# Fitting a nanobody to CutA

How can one binder satisfy aromatic rings, an acidic side chain and exposed peptide backbone at once? The rings offer nonpolar surface, while the other groups call for well-placed polar partners. This is the problem posed by a site on the divalent-cation tolerance protein CutA from Archaeoglobus fulgidus.

Target sequence: MHNFIYITAPSLEEAERIAKRLLEKKLAACVNIFPIKSFFWWEGKIEAATEFAMIVKTRSEKFAEVRDEVKAMHSYTTPCICAIPIERGLKEFLDWIDETVE

Starting nanobody (VHH): EVQLVESGGGLVKPGGSLRLSCAASGRTISKYTLAWFRQAPGKEREFVSAITANGNTFYADSVKGRFTISRDNAKNSLYLQMNSLRAEDTAVYYCAADGHPRRGLEEEYFDYWGQGTLVTVSS

Predicted complex (target, then binder):
């Protein structure tokens, strides 16, 4: 019934802008943002970048709305937007998500 | 390879309008993020506007509400409609392109650049 949604962004400013939009629309109860170092293939070479990862705490049925909102704001052409199911969680925390997300 | 050629620059009075064009050749740019940057004399080059392959648009605060970026993938072209021009908009305007699926809009991420077109806003 609940997901983390993992999203990456090119900067703290963009990650914060996306997080605030999701919270304002009640699509998320909480968003964690933290810096990451990324390595990935591009045109036959391994590139490195500093990015910001986001963990969005929400209900499982909100994935499509979160995905669409994030795509509409994101400066990447093909951003990482992936659902990670919460198999088990503290009941009071999960209940809080249900009360907060519309 | 992508080659970019800007056009449409010129002299215009304050409050006037110009439309800049950027023609791309060598590859179809439909999957590219396209951007306009500008450089005024004695200043560093700065971001003006971008449009992603998905159609999302981004603007510097100084141009919001006055400039409109657009793309025409069938003509392999990028445009910048500039309205309500001010003296502060005087600069060489550069078209830039990035085909990477996960790069932001920082200047260093754009692999392809045009030679620039001069816009002068003066009485």
């Amino acid at each position: 019934m609940h997901n983390f949604i993992y999203i990456t962004a090119p900067s703290l400013e963009e990650a914060e802008r996306i997080a605030k939009r999701l919270l304002e629309k009640k699509l998320a109860a909480c968003v964690n943002i933290f810096p990451i170092k990324s390595f990935f293939w591009w045109e036959g070479k391994i590139e490195a970048a500093t990015e910001f990862a986001m963990i969005v705490k929400t209900r499982s049925e909100k994935f499509a709305e979160v995905r669409d909102e994030v795509k509409a704001m994101h400066s990447y052409t093909t951003p990482c937007i992936c659902a990670i199911p919460i198999e088990r969680g503290l009941k009071e925390f999960l209940d809080w998500i249900d009360e907060t997300v519309e | 390879e992508v080659q970019l050629v800007e056009s449409g620059g010129g002299l215009v009075k304050p409050g006037g309008s110009l439309r800049l064009s950027c023609a791309a050749s060598g590859r179809t740019i439909s999957k590219y993020t396209l951007a306009w940057f500008r450089q005024a004399p004695g200043k560093e080059r700065e971001f003006v506007s971008a449009i992603t392959a998905n159609g999302n648009t981004f603007y510097a605060d100084s141009v919001k509400g006055r400039f409109t970026i657009s793309r025409d993938n069938a003509k392999n072209s990028l445009y910048l409609q500039m309205n309500s021009l001010r003296a502060e908009d005087t600069a060489v305007y550069y078209c830039a392109a990035d085909g990477h699926p996960r790069r932001g809009l920082e200047e260093e991420y754009f692999d392809y650049w045009g030679q620039g077109t001069l816009v002068t806003v003066s009485s």

All structures and binding effects described here are predicted, not measured. Residues are numbered sequentially along each chain, without an antibody numbering scheme. Each candidate is built from and compared with the working design, the best one so far.

## The aromatic patch and the backbone edge

Predicted binding by the F58L/H100V candidate falls far behind that of the starting design. Originally, binder F58 in CDR2 rests against target S75, while H100 in CDR3 lies against target F40 and W42 and hydrogen-bonds to target E47. Both replacements remove a ring, and valine's side chain cannot hydrogen-bond. No reliable binding pose emerges, and either change could be responsible.

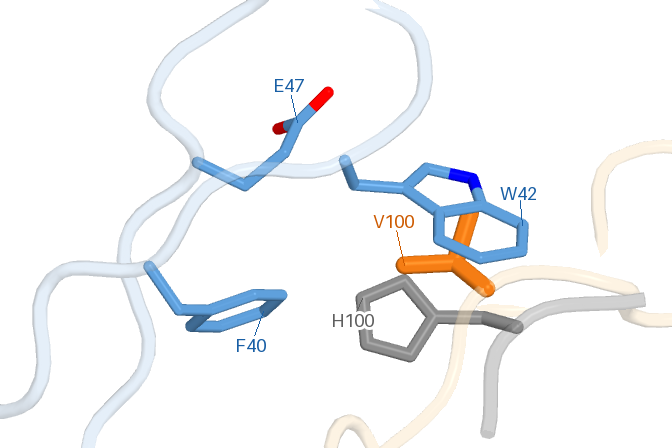
H100V beside target F40, W42 and E47, with the old side chain in gray, the new one in orange and target residues in blue. Dashes in these pictures mark polar contacts in a single prediction; the description keeps to bonds found in a majority of the models.

The takeaway for N56T/G104V is that modelled binding deteriorates sharply. Binder N56 in CDR2 hydrogen-bonds to the backbone of target K71, A72 and H74, while G104 in CDR3 only grazes target P10, S75 and Y76. Threonine may not reach the same backbone groups, and valine may strain a loop shape that glycine allows. The new pose is too uncertain to tell.

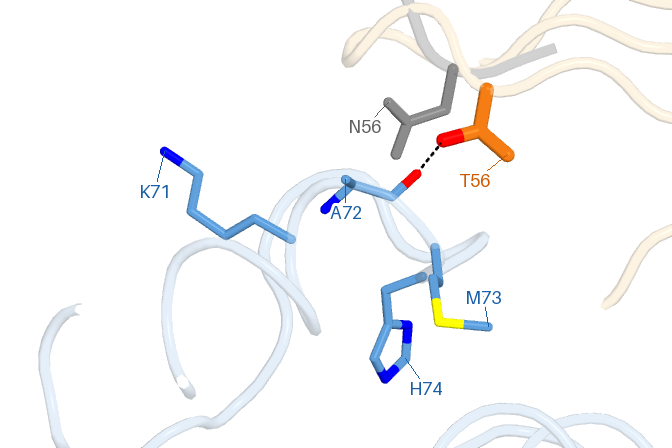
N56T with target K71, A72, M73 and H74.

## Central CDR3 and the surface around target S75

Compared with the working design, the binder carrying T33S/P101L/G104L shows a large loss of predicted affinity. Binder T33 in CDR1, like G104, makes only glancing contact. Binder P101, however, sits against target W42 and forms backbone-to-backbone hydrogen bonds with target T77 and T78. Proline's rigidity may prepare the loop for that pairing, though this candidate yields no dependable structure to check.

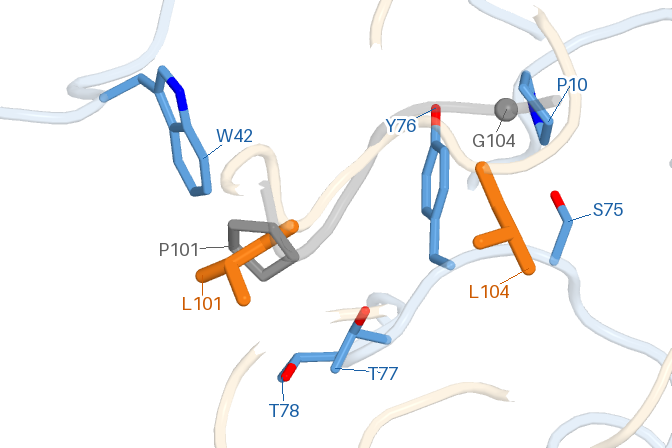
P101L and G104L with target P10, W42 and S75 through T78.

With F58T/R103I engineered into the binder, the target is expected to find it a much looser partner. The changes remove the ring beside target S75 and the salt bridge from binder R103 to target E47. Uncharged isoleucine cannot replace that bridge, which plausibly contributes, but where this candidate sits is unclear.

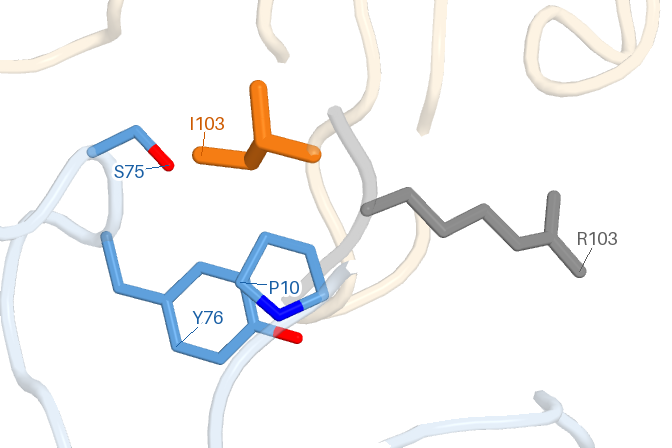
R103I near target P10, S75 and Y76, with the old binder overlaid on the new pose.

Computed binding by P101F/R103Y/G104V trails that of the working design by a wide margin. The binder gives up its proline beside target W42, its charge partner for target E47 and a flexible glycine. Such an overhaul could reshape CDR3, and the new contacts cannot be assigned with confidence.

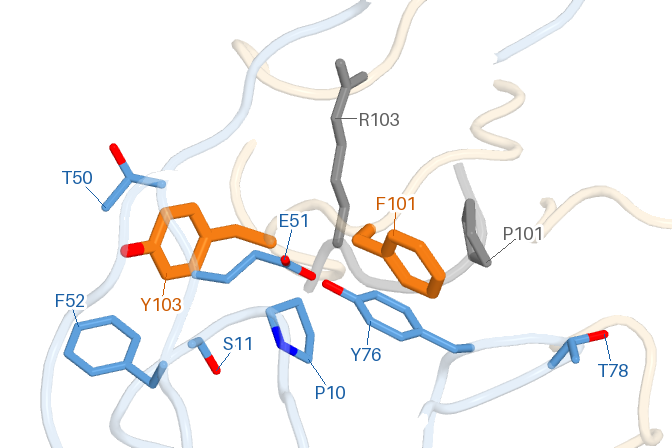
P101F and R103Y near target P10, F52, Y76 and T78, with the old binder overlaid on the new pose.

For Y32F/F58H, the prediction is that binding weakens greatly. Binder Y32 in CDR1 has no lasting target contact, whereas F58 leans on target S75. Leucine, threonine and histidine at position 58 have now all accompanied large losses and uncertain poses. This suggests that phenylalanine suits the spot, although none of those changes is made alone.

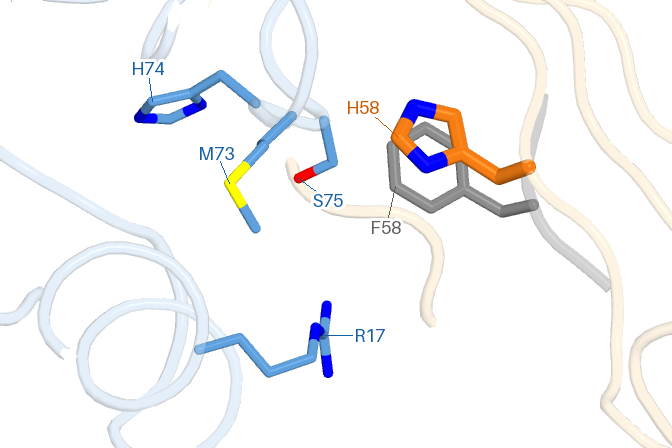
F58H with target R17, M73, H74 and S75.

Relative to the working design, K31E/R102M/L105H shows a loss of predicted affinity. Binder K31 only brushes target T77, and L105 rests on target S75. Binder R102 lies along target Y76 and T78 and hydrogen-bonds to the latter's backbone. The candidate reverses one charge, removes another and makes a nonpolar contact more polar. Its pose is unresolved, and the starting sequence remains the working design.

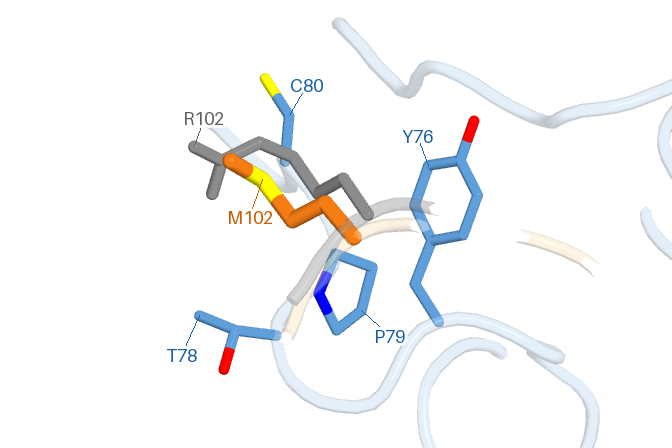
R102M with target Y76, T78, P79 and C80.

## Binder position 52 and the CDR3 residues facing target W42

If T52N/H100N is introduced, the target is predicted to find the binder a tighter partner. Where binder T52 simply rests on target S75, N52 hydrogen-bonds to the backbone of target H74 and S75. An amide suits exposed backbone because it can both donate and accept hydrogen bonds.

Binder N100 keeps contact with target W42 but loses histidine's contacts with target F40 and E47. Elsewhere, binder N54 and P101 settle against target T77, while R102 stops packing against target Y76. The new backbone bonds may outweigh these losses, though the two changes are not separated. Both are carried forward.

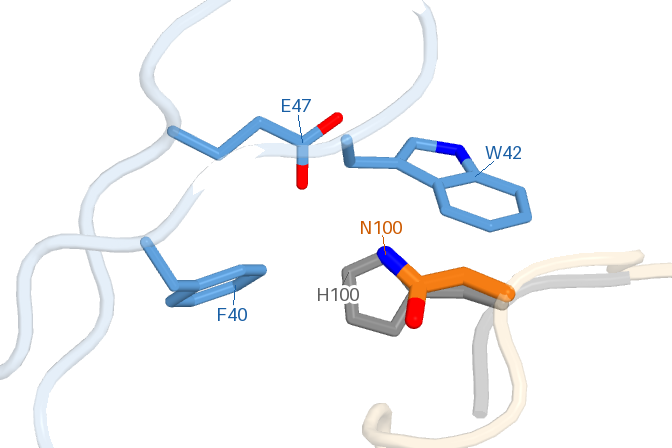
H100N with target F40, W42 and E47.

Modelled binding by G99P/R102F surpasses that of the updated working design. Binder F102 gives up arginine's hydrogen bond to the target T78 backbone, still touches that residue, and now also meets target F40 and W42. Nesting a ring among other rings plausibly repays the lost bond. Binder P99, like the glycine it replaces, only skims target W42, so any contribution may come from stiffening the loop. Both changes join the working design.

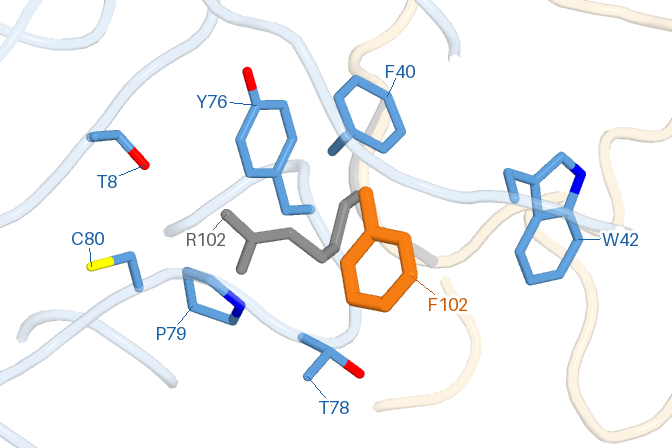
R102F with target F40, W42, Y76 and T78.

The takeaway for N52T/P99A/F102I is a steep decline in predicted binding. The binder loses the amide that bonds to the backbone of target H74 and S75, the ring against target F40 and W42, and proline's constraint. Isoleucine keeps position 102 hydrophobic, but that is not enough in this combination, which has no trustworthy pose.

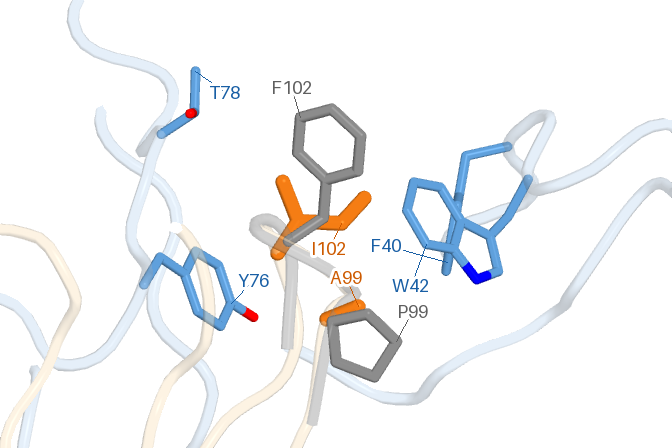
F102I and P99A with target F40, W42, Y76 and T78.

Against the working design, the binder carrying N52T/F102R shows a large drop in computed affinity. Binder T52 returns to simple contact with target S75, and R102 regains its bond to the target T78 backbone while leaving target F40 and W42. Packing is also lost between binder N54 and target T77, and between binder F58 and target H74. Since P99 remains, this reversal supports the value of N52 and F102 as a pair.

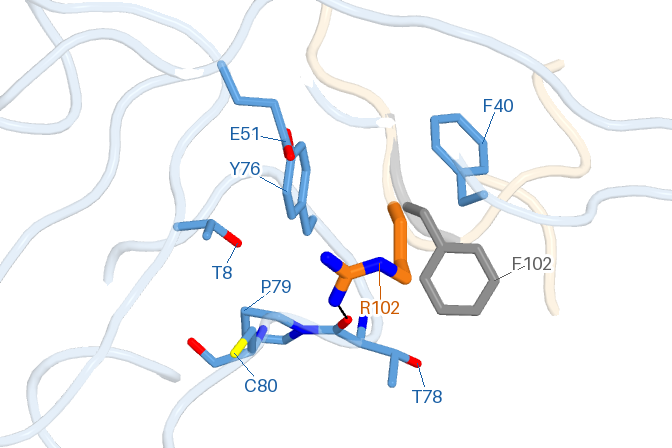
F102R with target F40, E51, Y76 and T78.

## CDR2 and the flanks of CDR3

Given N54Q/N56Y, the binder is expected to become a far looser partner for the target. In the working design, N54 touches target T77 and hydrogen-bonds to its backbone, while N56 engages the backbone around target A72, near the end of a helix. Such bonds depend on exact reach, so longer glutamine and bulky tyrosine may fit poorly. No well-defined pose is available to confirm this.

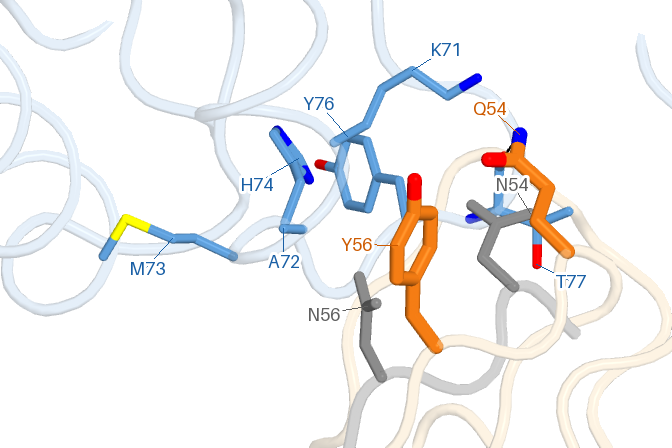
N56Y and N54Q with target K71 through H74, Y76 and T77.

Predicted binding by N52T/P99E trails that of the working design. Binder T52 again trades backbone hydrogen bonds for contact with target S75, and N54 again loses its packing against target T77. Binder E99 also brings a negative charge near target E43, where repulsion is likely. The loss is smaller than with N52T/F102R, hinting that removing F102 is costly in itself.

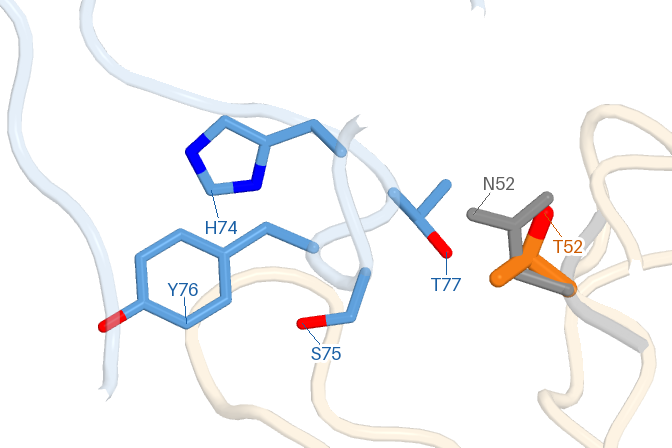
N52T with target H74, S75, Y76 and T77.

For N54D/N100W, modelled binding deteriorates severely. Aspartate lacks the side-chain donor that binder N54 can offer the target T77 backbone. Tryptophan is much larger than binder N100 and may crowd target W42. Either explanation is tentative, because the candidate cannot be placed reliably on the target.

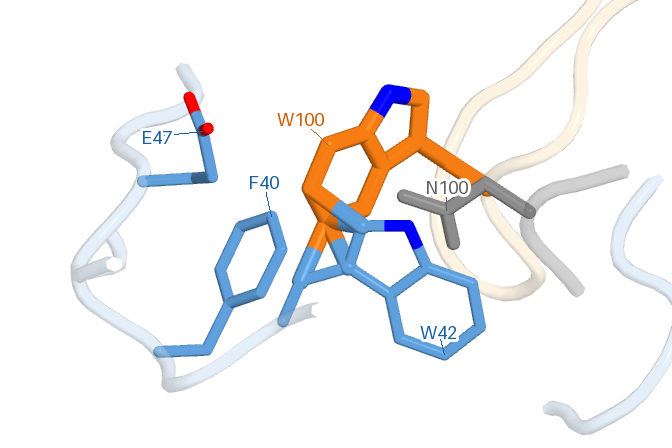
N100W with target F40, W42 and E47.

Compared with the working design, Y32F/D98N/E106D shows a gain in predicted affinity. None of these binder positions holds a stable target contact before or after, so direct contacts do not explain the result. Elsewhere, binder N100 gains a hydrogen bond to target E47, and R103 now lies against target F40 and bonds to the backbone of target A48. The changes may act by adjusting the shape of CDR3, and all three are kept.

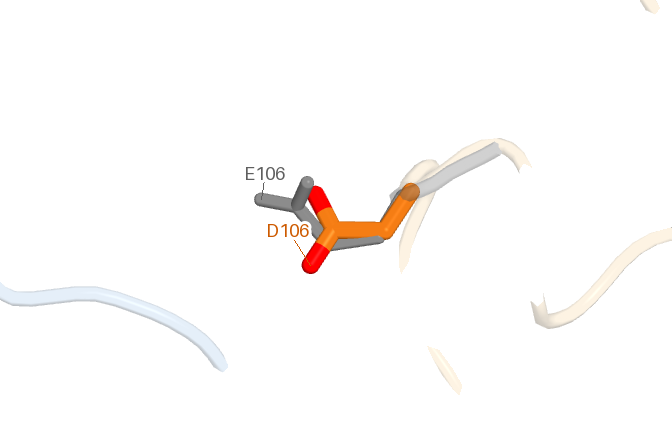
E106D, with no target residue near enough to be drawn.

## The interface as a whole

The best design carries Y32F/T52N/D98N/G99P/H100N/R102F/E106D. It has a confidently modelled interface and is predicted to bind far better than the starting nanobody.

Final sequence: EVQLVESGGGLVKPGGSLRLSCAASGRTISKFTLAWFRQAPGKEREFVSAINANGNTFYADSVKGRFTISRDNAKNSLYLQMNSLRAEDTAVYYCAANPNPFRGLDEEYFDYWGQGTLVTVSS

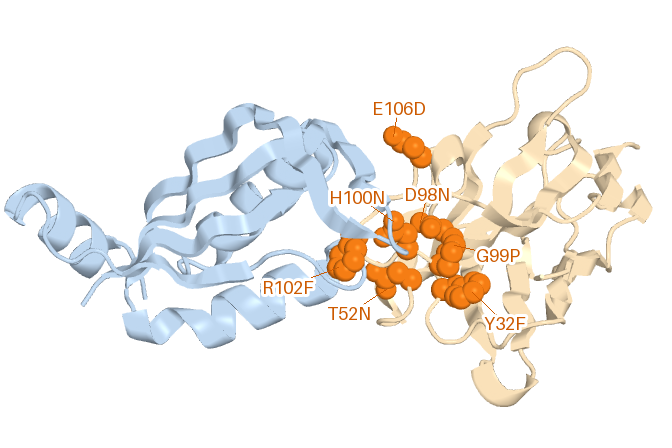
The final complex, with the target in pale blue, the binder in pale orange and side chains that differ from the start as orange spheres.

In CDR2, the predictions favor short, neutral amides: asparagines at binder positions 52, 54 and 56 hydrogen-bond to the target backbone between K71 and T77. Binder F58, together with L105 from CDR3, supplies nonpolar surface against target S75.

In CDR3, they favor a compact polar residue at 100 beside target W42 and E47, proline at 101 for backbone pairing with target T77 and T78, an aromatic ring at 102 against target F40 and W42, and arginine at 103 opposite target E47.

They disfavor replacing binder F58, P101 or R103, swapping out the CDR2 asparagines, adding bulk at 100 or 104, and placing an acid at 99 near target E43. Because every candidate combines changes, each preference for a single position remains an inference.